The target is endoribonuclease YbeY from Dictyoglomus.

Target sequence: MSVNIFDLYGCFDKKEEDRVKNFVKEVFKKEGFLPNKYDISVVLVDDEKIRELNSKYRGKDTPTDVLSFSLGKDPKGRIVGEIYISIDTAKIQAKENNKTLIDEVAFLTLHGLLHILGYDHENDEEYEKMEKETKKLISLWR

Starting minibinder sequence: MSLEEMIEEFKNGKVAFQIALMLYEKFKNESREEKDKLFAQLESAVKETKDEVDRLRAQIALNLLKEWLN

Predicted starting complex, target first:
Amino acid sequence: MSVNIFDLYGCFDKKEEDRVKNFVKEVFKKEGFLPNKYDISVVLVDDEKIRELNSKYRGKDTPTDVLSFSLGKDPKGRIVGEIYISIDTAKIQAKENNKTLIDEVAFLTLHGLLHILGYDHENDEEYEKMEKETKKLISLWR
Amino acid sequence: MSLEEMIEEFKNGKVAFQIALMLYEKFKNESREEKDKLFAQLESAVKETKDEVDRLRAQIALNLLKEWLN
Repeated sequence: MSVNIFDLYGCFDKKEEDRVKNFVKEVFKKEGFLPNKYDISVVLVDDEKIRELNSKYRGKDTPTDVLSFSLGKDPKGRIVGEIYISIDTAKIQAKENNKTLIDEVAFLTLHGLLHILGYDHENDEEYEKMEKETKKLISLWR
Repeated sequence: MSLEEMIEEFKNGKVAFQIALMLYEKFKNESREEKDKLFAQLESAVKETKDEVDRLRAQIALNLLKEWLN
């Protein structure tokens, strides 16, 4: 499967999960990739687990809202990536931004996808480019 | 790295994908019987993995490896 959702907390039904999967597919399509060119896993975790991942892989002992890992290409030449989203932080941010939880998860998923696709925000120029792409691509979330 | 070592390291989510790539190269030309034996060993290793995220990452890697060797 080109996109897999791991909702360990039962926050979304199948229809909601399919919305997120389709959004990921539409983002990749807009970027020029057919489904046989990628395999993306989106994993909902808690703040404790994402802090552990952040410490282990990034050397930062802090919670974060999203972590993504670009794992490189598999033997079929597909882009393989993993996106971890803190459901705890997503709930807080959704409330703060007057969004539903699924809207916030979609936004965080897009952020993770952009990192996998090679966008970054290490400086002002990269930040602006990433913000421009975010505005363009979030419109695919319906 | 021996097969036994690769199976044990598969439980470490940090390296599970890289171990899957190594196992693909080692098994891509093996019989269905040998591939199925490997999958059974990896399924057991995943089941034994105590950390929930390590187990999930190992399961994702195993699913990919099954697809690659199918």

All structures and binding outcomes here come from computation rather than measurement.

## Variant 1: K14Q

Binder Lys14, in a loop, rests against target Tyr57 and makes a backbone hydrogen bond to it. Is K14Q predicted to bind worse than the starting design?

Result: No, it is predicted to bind better and becomes the incumbent, the design that receives further mutations. Gln14 keeps both interactions, and binder Phe17 gains contact with target Asp74. Removing a positive charge near target Lys56 may help.

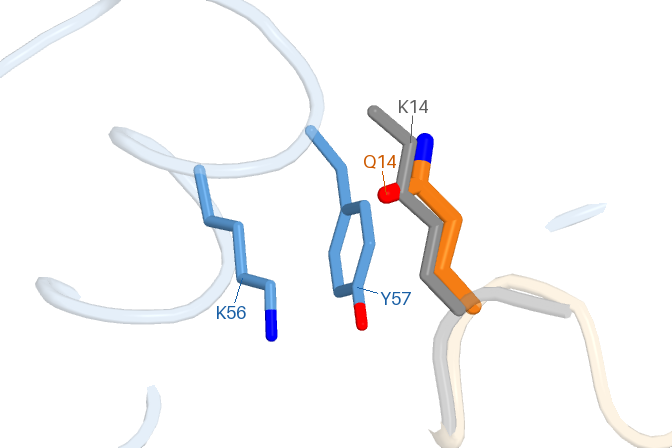
K14Q near target Lys56 and Tyr57, with the old side chain gray, the new one orange and target residues blue. Throughout, dashed lines are the polar contacts of just the one model drawn; the text follows the consensus of the predictions, so the two can differ.

## Variant 2: Q14D

Binder Gln14 lies against target Tyr57. Compared with the incumbent, does Q14D improve predicted binding?

Result: No, predicted binding is on a par, and Gln14 stays. Asp14 touches target Lys56 and Tyr57, forming a salt bridge with the first and a hydrogen bond with the second. The cost of stripping water from the charges may offset the new pairing.

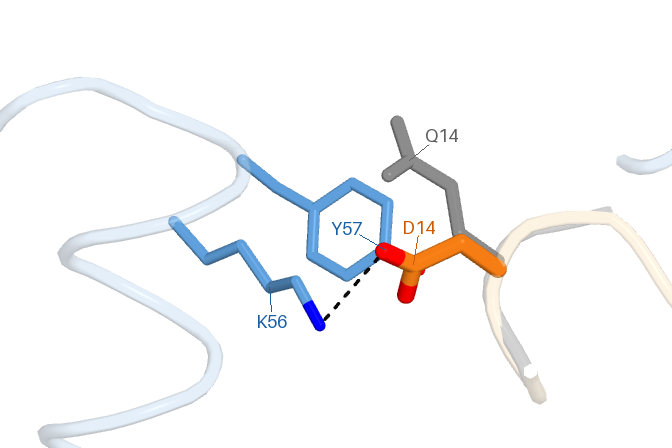
Q14D beside target Lys56 and Tyr57.

## Variant 3: I60V

Ile60, in binder helix 4, contacts target Phe6. Weaker or stronger: predicted binding with I60V?

Result: Neither, so Ile60 stays. The smaller valine still reaches Phe6, which may explain why it is tolerated despite shifts in other contacts.

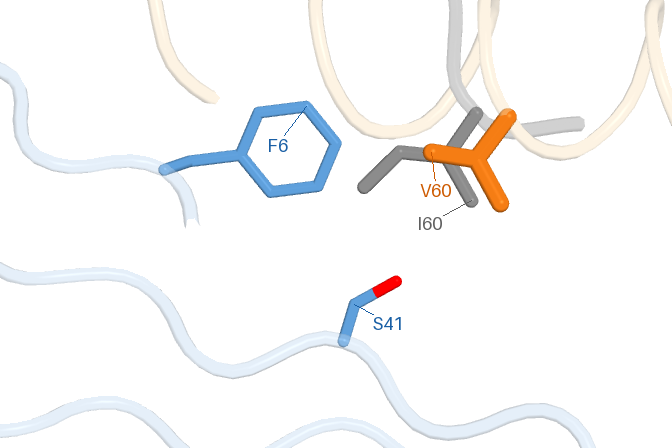
I60V beside target Phe6 and Ser41.

## Variant 4: L56W/E67I

Binder Leu56 sits against target Phe6 and Val43. Binder Glu67 touches target Met1, lies near the like-charged Asp39 and forms salt bridges with Lys76 and Arg78. Is L56W/E67I predicted to bind worse than the incumbent?

Result: Yes, far worse, and the pair is dropped. No reliable bound structure emerges. Tryptophan may crowd the hydrophobic patch, and isoleucine cannot form salt bridges, but their effects are not separated.

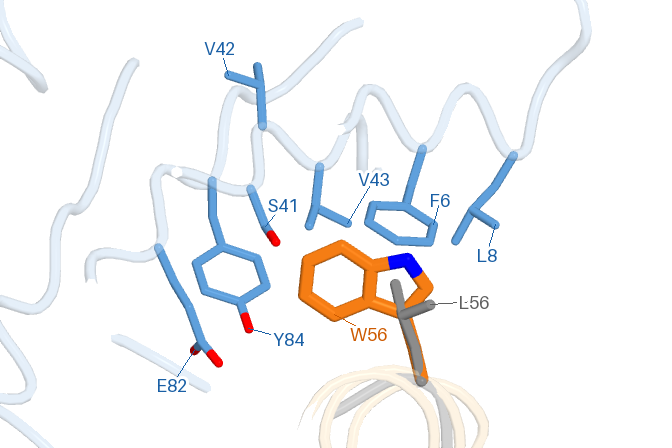
L56W overlaid on the incumbent's pose, near target Phe6, Leu8, Val43 and Tyr84.

## Variant 5: F17N

Phe17, in binder helix 2, nestles against target Leu71, Asp74 and Val80. Does F17N improve predicted binding over the incumbent?

Result: No, predicted binding declines, and Phe17 stays. Asn17 still touches target Leu71 and hydrogen-bonds to Glu82, but loses Asp74 and Val80. A small amide probably covers this largely nonpolar surface less well than an aromatic ring.

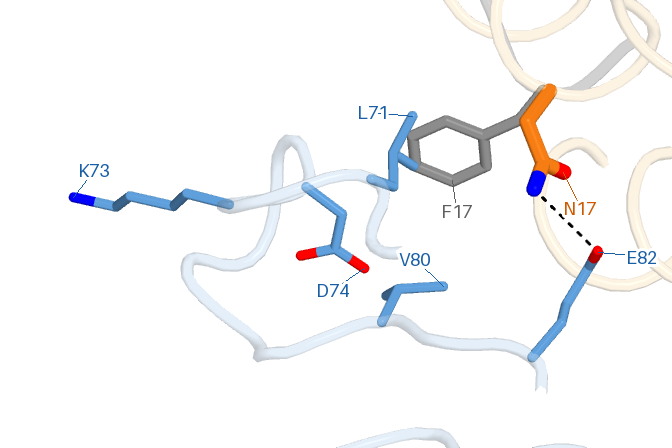
F17N among target Leu71, Asp74, Val80 and Glu82.

## Variant 6: Y24I/L64K

Binder Tyr24 touches target Pro75, and binder Leu64 touches target Asp39. Weaker or stronger: predicted binding with Y24I/L64K?

Result: Weaker, so neither mutation is kept. Ile24 still meets Pro75, while Lys64 forms a salt bridge with target Asp39 and a hydrogen bond with Ser41. However, binder Leu56 and Arg57 lose their packing against target Phe6 and Tyr84, respectively. Those losses may outweigh the new polar contacts, though either mutation could be responsible.

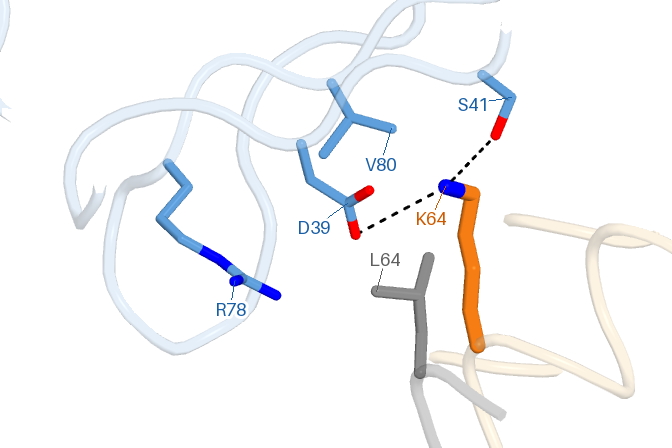
L64K near target Asp39, Ser41, Arg78 and Val80.

## Variant 7: F17D/L64Q

Binder Phe17 covers target Leu71, Asp74 and Val80, while binder Leu64 meets target Asp39. Is F17D/L64Q predicted to bind worse than the incumbent?

Result: Yes, far worse, and the incumbent stands. The complex cannot be modelled with confidence. Aspartate would put a charge against nonpolar residues and near target Asp74, a plausible penalty, but L64Q may also contribute.

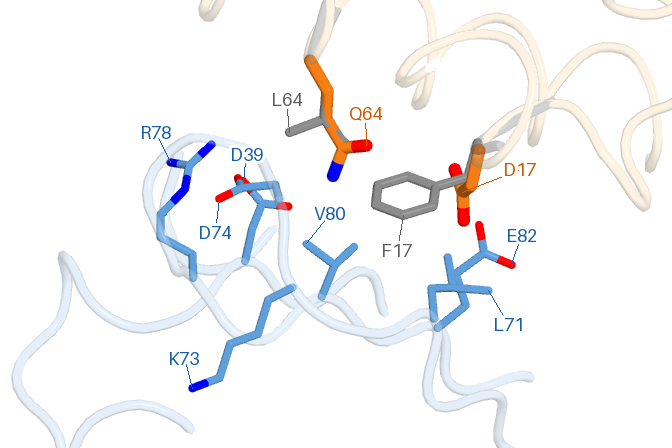
F17D/L64Q overlaid on the incumbent's pose, near target Asp39, Leu71, Asp74 and Val80.

## Variant 8: L56V/E67D

Binder Leu56 contacts target Phe6 and Val43. Binder Glu67 pairs with target Lys76 and Arg78 and lies near Met1 and Asp39. Does L56V/E67D improve predicted binding over the incumbent?

Result: Yes, predicted binding improves, and this becomes the incumbent. Val56 keeps both contacts and adds target Leu8, while binder Ile60 gains target Ser41. Asp67 retains both salt bridges, adds a backbone hydrogen bond to Lys76 and no longer sits near Met1 or Asp39. A closer hydrophobic fit, less charge repulsion or both could explain the gain.

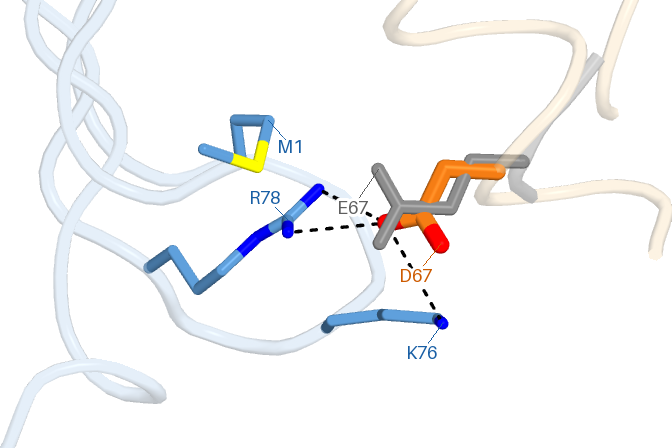
E67D near target Met1, Lys76 and Arg78.

## Variant 9: Q14W/W68R

Binder Gln14 touches target Tyr57. Binder Trp68 lies along target Asp74, Pro75 and Lys76, hydrogen-bonding to Asp74. Weaker or stronger: predicted binding with Q14W/W68R?

Result: Much weaker, and both mutations are dropped. The modelled placement is too uncertain to assign contacts. Arginine removes a broad ring and brings positive charge toward target Lys76, which may hurt, as may the bulk of Trp14.

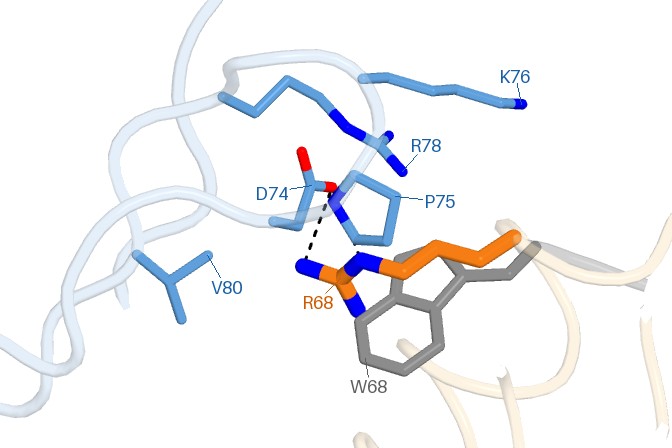
W68R near target Asp74, Pro75 and Lys76.

## Variant 10: Q14D/E52V

Binder Gln14 rests on target Tyr57, and Glu52, in binder helix 4, touches target Leu8. Is Q14D/E52V predicted to bind worse than the incumbent?

Result: No, it is predicted to bind better, and both mutations carry forward. Asp14 forms a salt bridge with target Lys56 and a hydrogen bond with Tyr57. Val52 touches target Leu8 and Lys49, and its nonpolar side chain plausibly suits the leucine. Q14D alone is neutral in variant 2, which points toward E52V, although the background differs.

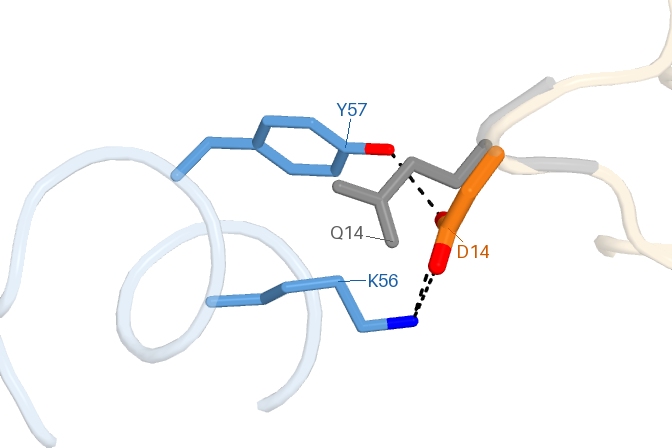
Q14D next to target Lys56 and Tyr57.

## Variant 11: D14E/V53A

Binder Asp14 engages target Lys56 and Tyr57, while binder Val53 leans on target Lys49 and Leu53. Does D14E/V53A improve predicted binding over the incumbent?

Result: No, predicted binding declines sharply, and the incumbent stands. Glu14 touches Tyr57 and makes a backbone hydrogen bond to it, but loses the Lys56 salt bridge. Ala53 keeps the same neighbors with less nonpolar surface. Either the lost charge pair or the thinner packing could matter.

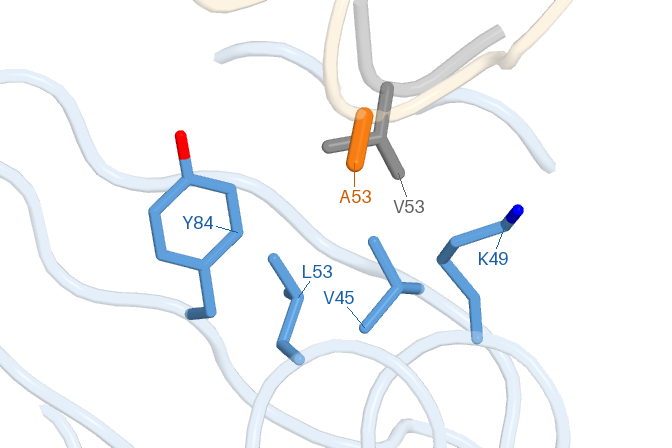
V53A among target Val45, Lys49, Leu53 and Tyr84.

## Variant 12: D51E

Asp51, in a binder loop, forms a salt bridge with target Lys49 and sits near the like-charged target Glu52. Weaker or stronger: predicted binding with D51E?

Result: Neither, so Asp51 stays. Glu51 keeps both the attraction and the repulsion, so its extra length seems to change little.

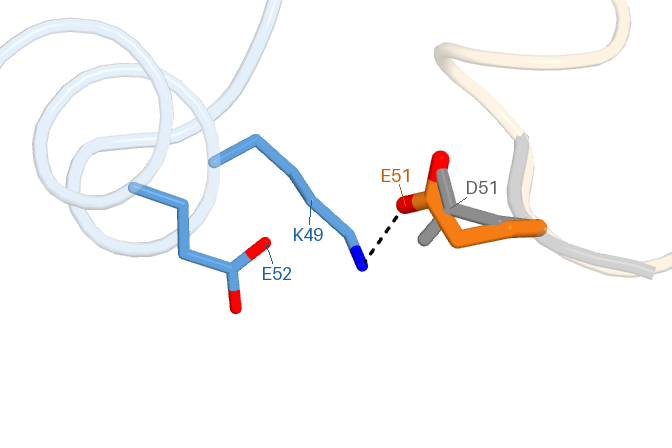
D51E beside target Lys49 and Glu52.

## Variant 13: R57S/I60T

Binder Arg57 hydrogen-bonds to target Tyr57 and Tyr84, rests against Tyr84 and forms a salt bridge with Glu82. Binder Ile60 contacts target Phe6, Ser41 and Glu82. Is R57S/I60T predicted to bind worse than the incumbent?

Result: Yes, far worse, and neither mutation is kept. Ser57 hydrogen-bonds to Glu82 and Tyr84 but offers no charge, and Thr60 only grazes Phe6 and Ser41. Losing the salt bridge and the packing together probably explains the drop.

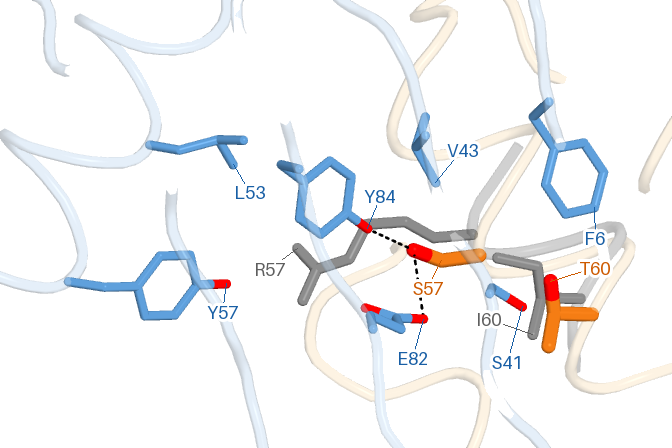
R57S/I60T near target Phe6, Ser41, Tyr57, Glu82 and Tyr84.

## Variant 14: R57L

Binder Arg57 links target Tyr57, Glu82 and Tyr84. Does R57L alone improve predicted binding over the incumbent?

Result: No, predicted binding falls steeply, and Arg57 stays. Leu57 touches Tyr84 but makes no hydrogen bonds or salt bridge, and binder Val56 and Ile60 lose some packing. Nonpolar contact apparently cannot replace arginine's polar network.

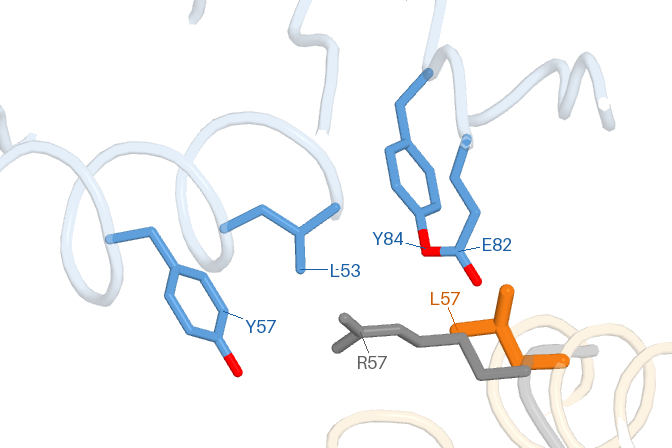
R57L among target Leu53, Tyr57, Glu82 and Tyr84.

## Variant 15: D36N/I60R

Asp36, in binder helix 3, has no consistent contact with the target, while binder Ile60 meets target Phe6, Ser41 and Glu82. Weaker or stronger: predicted binding with D36N/I60R?

Result: Weaker, so the incumbent stands. Arg60 forms salt bridges with target Asp39 and Glu82 and hydrogen-bonds to the backbone of Asp39 and Gly81. These may not repay the loss of isoleucine's packing, though an effect of D36N cannot be excluded.

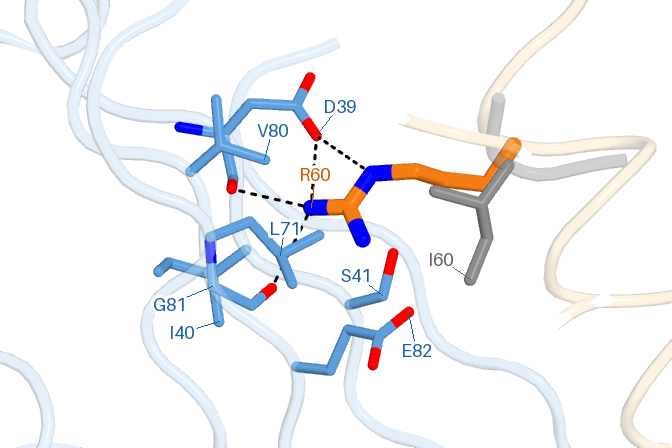
I60R near target Asp39, Ser41, Gly81 and Glu82.

## Variant 16: I60W

Binder Ile60 sits against target Phe6, Ser41 and Glu82. Is I60W predicted to bind worse than the incumbent?

Result: Yes, it is predicted to bind worse, and Ile60 stays. Trp60 keeps those neighbors, adds target Asn4, Leu71, Val80 and Gly81, and hydrogen-bonds to Asp39. The contacts do not explain the decline, although crowding or burial of polar groups is possible.

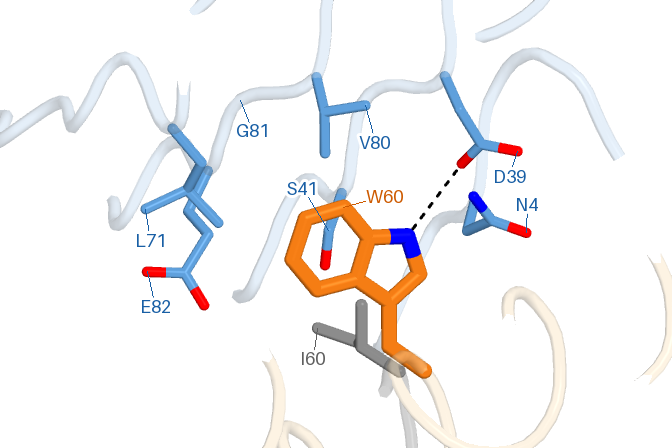
I60W near target Asn4, Asp39, Leu71, Val80 and Glu82.

## The final design and the target's preferences

The best design is variant 10, which carries K14D/E52V/L56V/E67D relative to the start and is predicted to bind far better than it.

Final sequence: MSLEEMIEEFKNGDVAFQIALMLYEKFKNESREEKDKLFAQLESAVKETKDVVDRVRAQIALNLLKDWLN

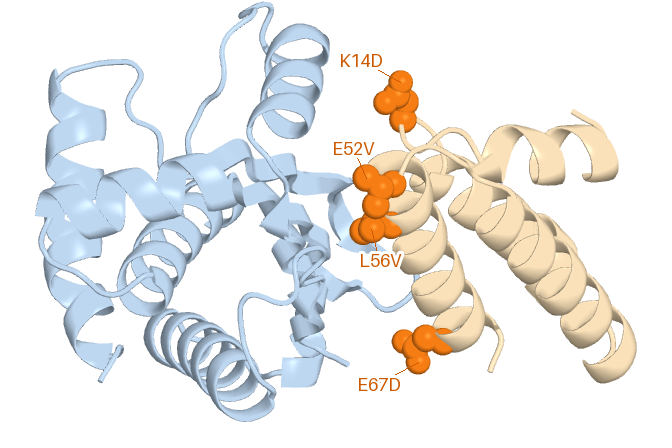
The final complex, with the target pale blue, the binder pale orange and side chains that differ from the start as orange spheres.

The predictions favor an arginine at binder position 57, joining target Tyr57, Glu82 and Tyr84. Around it, helix 4 does best with modest hydrophobic side chains facing target Phe6, Leu8, Val43 and Leu53: valines at 52, 53 and 56, and isoleucine or valine at 60. The evidence for 52, 53 and 56 comes only from paired mutations.

They also favor binder Phe17 against target Leu71 and Val80. Paired mutations support keeping binder Leu64 and Trp68, with Asp14 facing target Lys56 and Asp67 facing target Lys76 and Arg78. Either acidic residue serves at binder position 51.

The predictions argue against replacing binder Arg57, putting a small polar residue at 17, or adding bulk at 60 and possibly 56. On this target, extra contacts or salt bridges do not by themselves mean stronger predicted binding.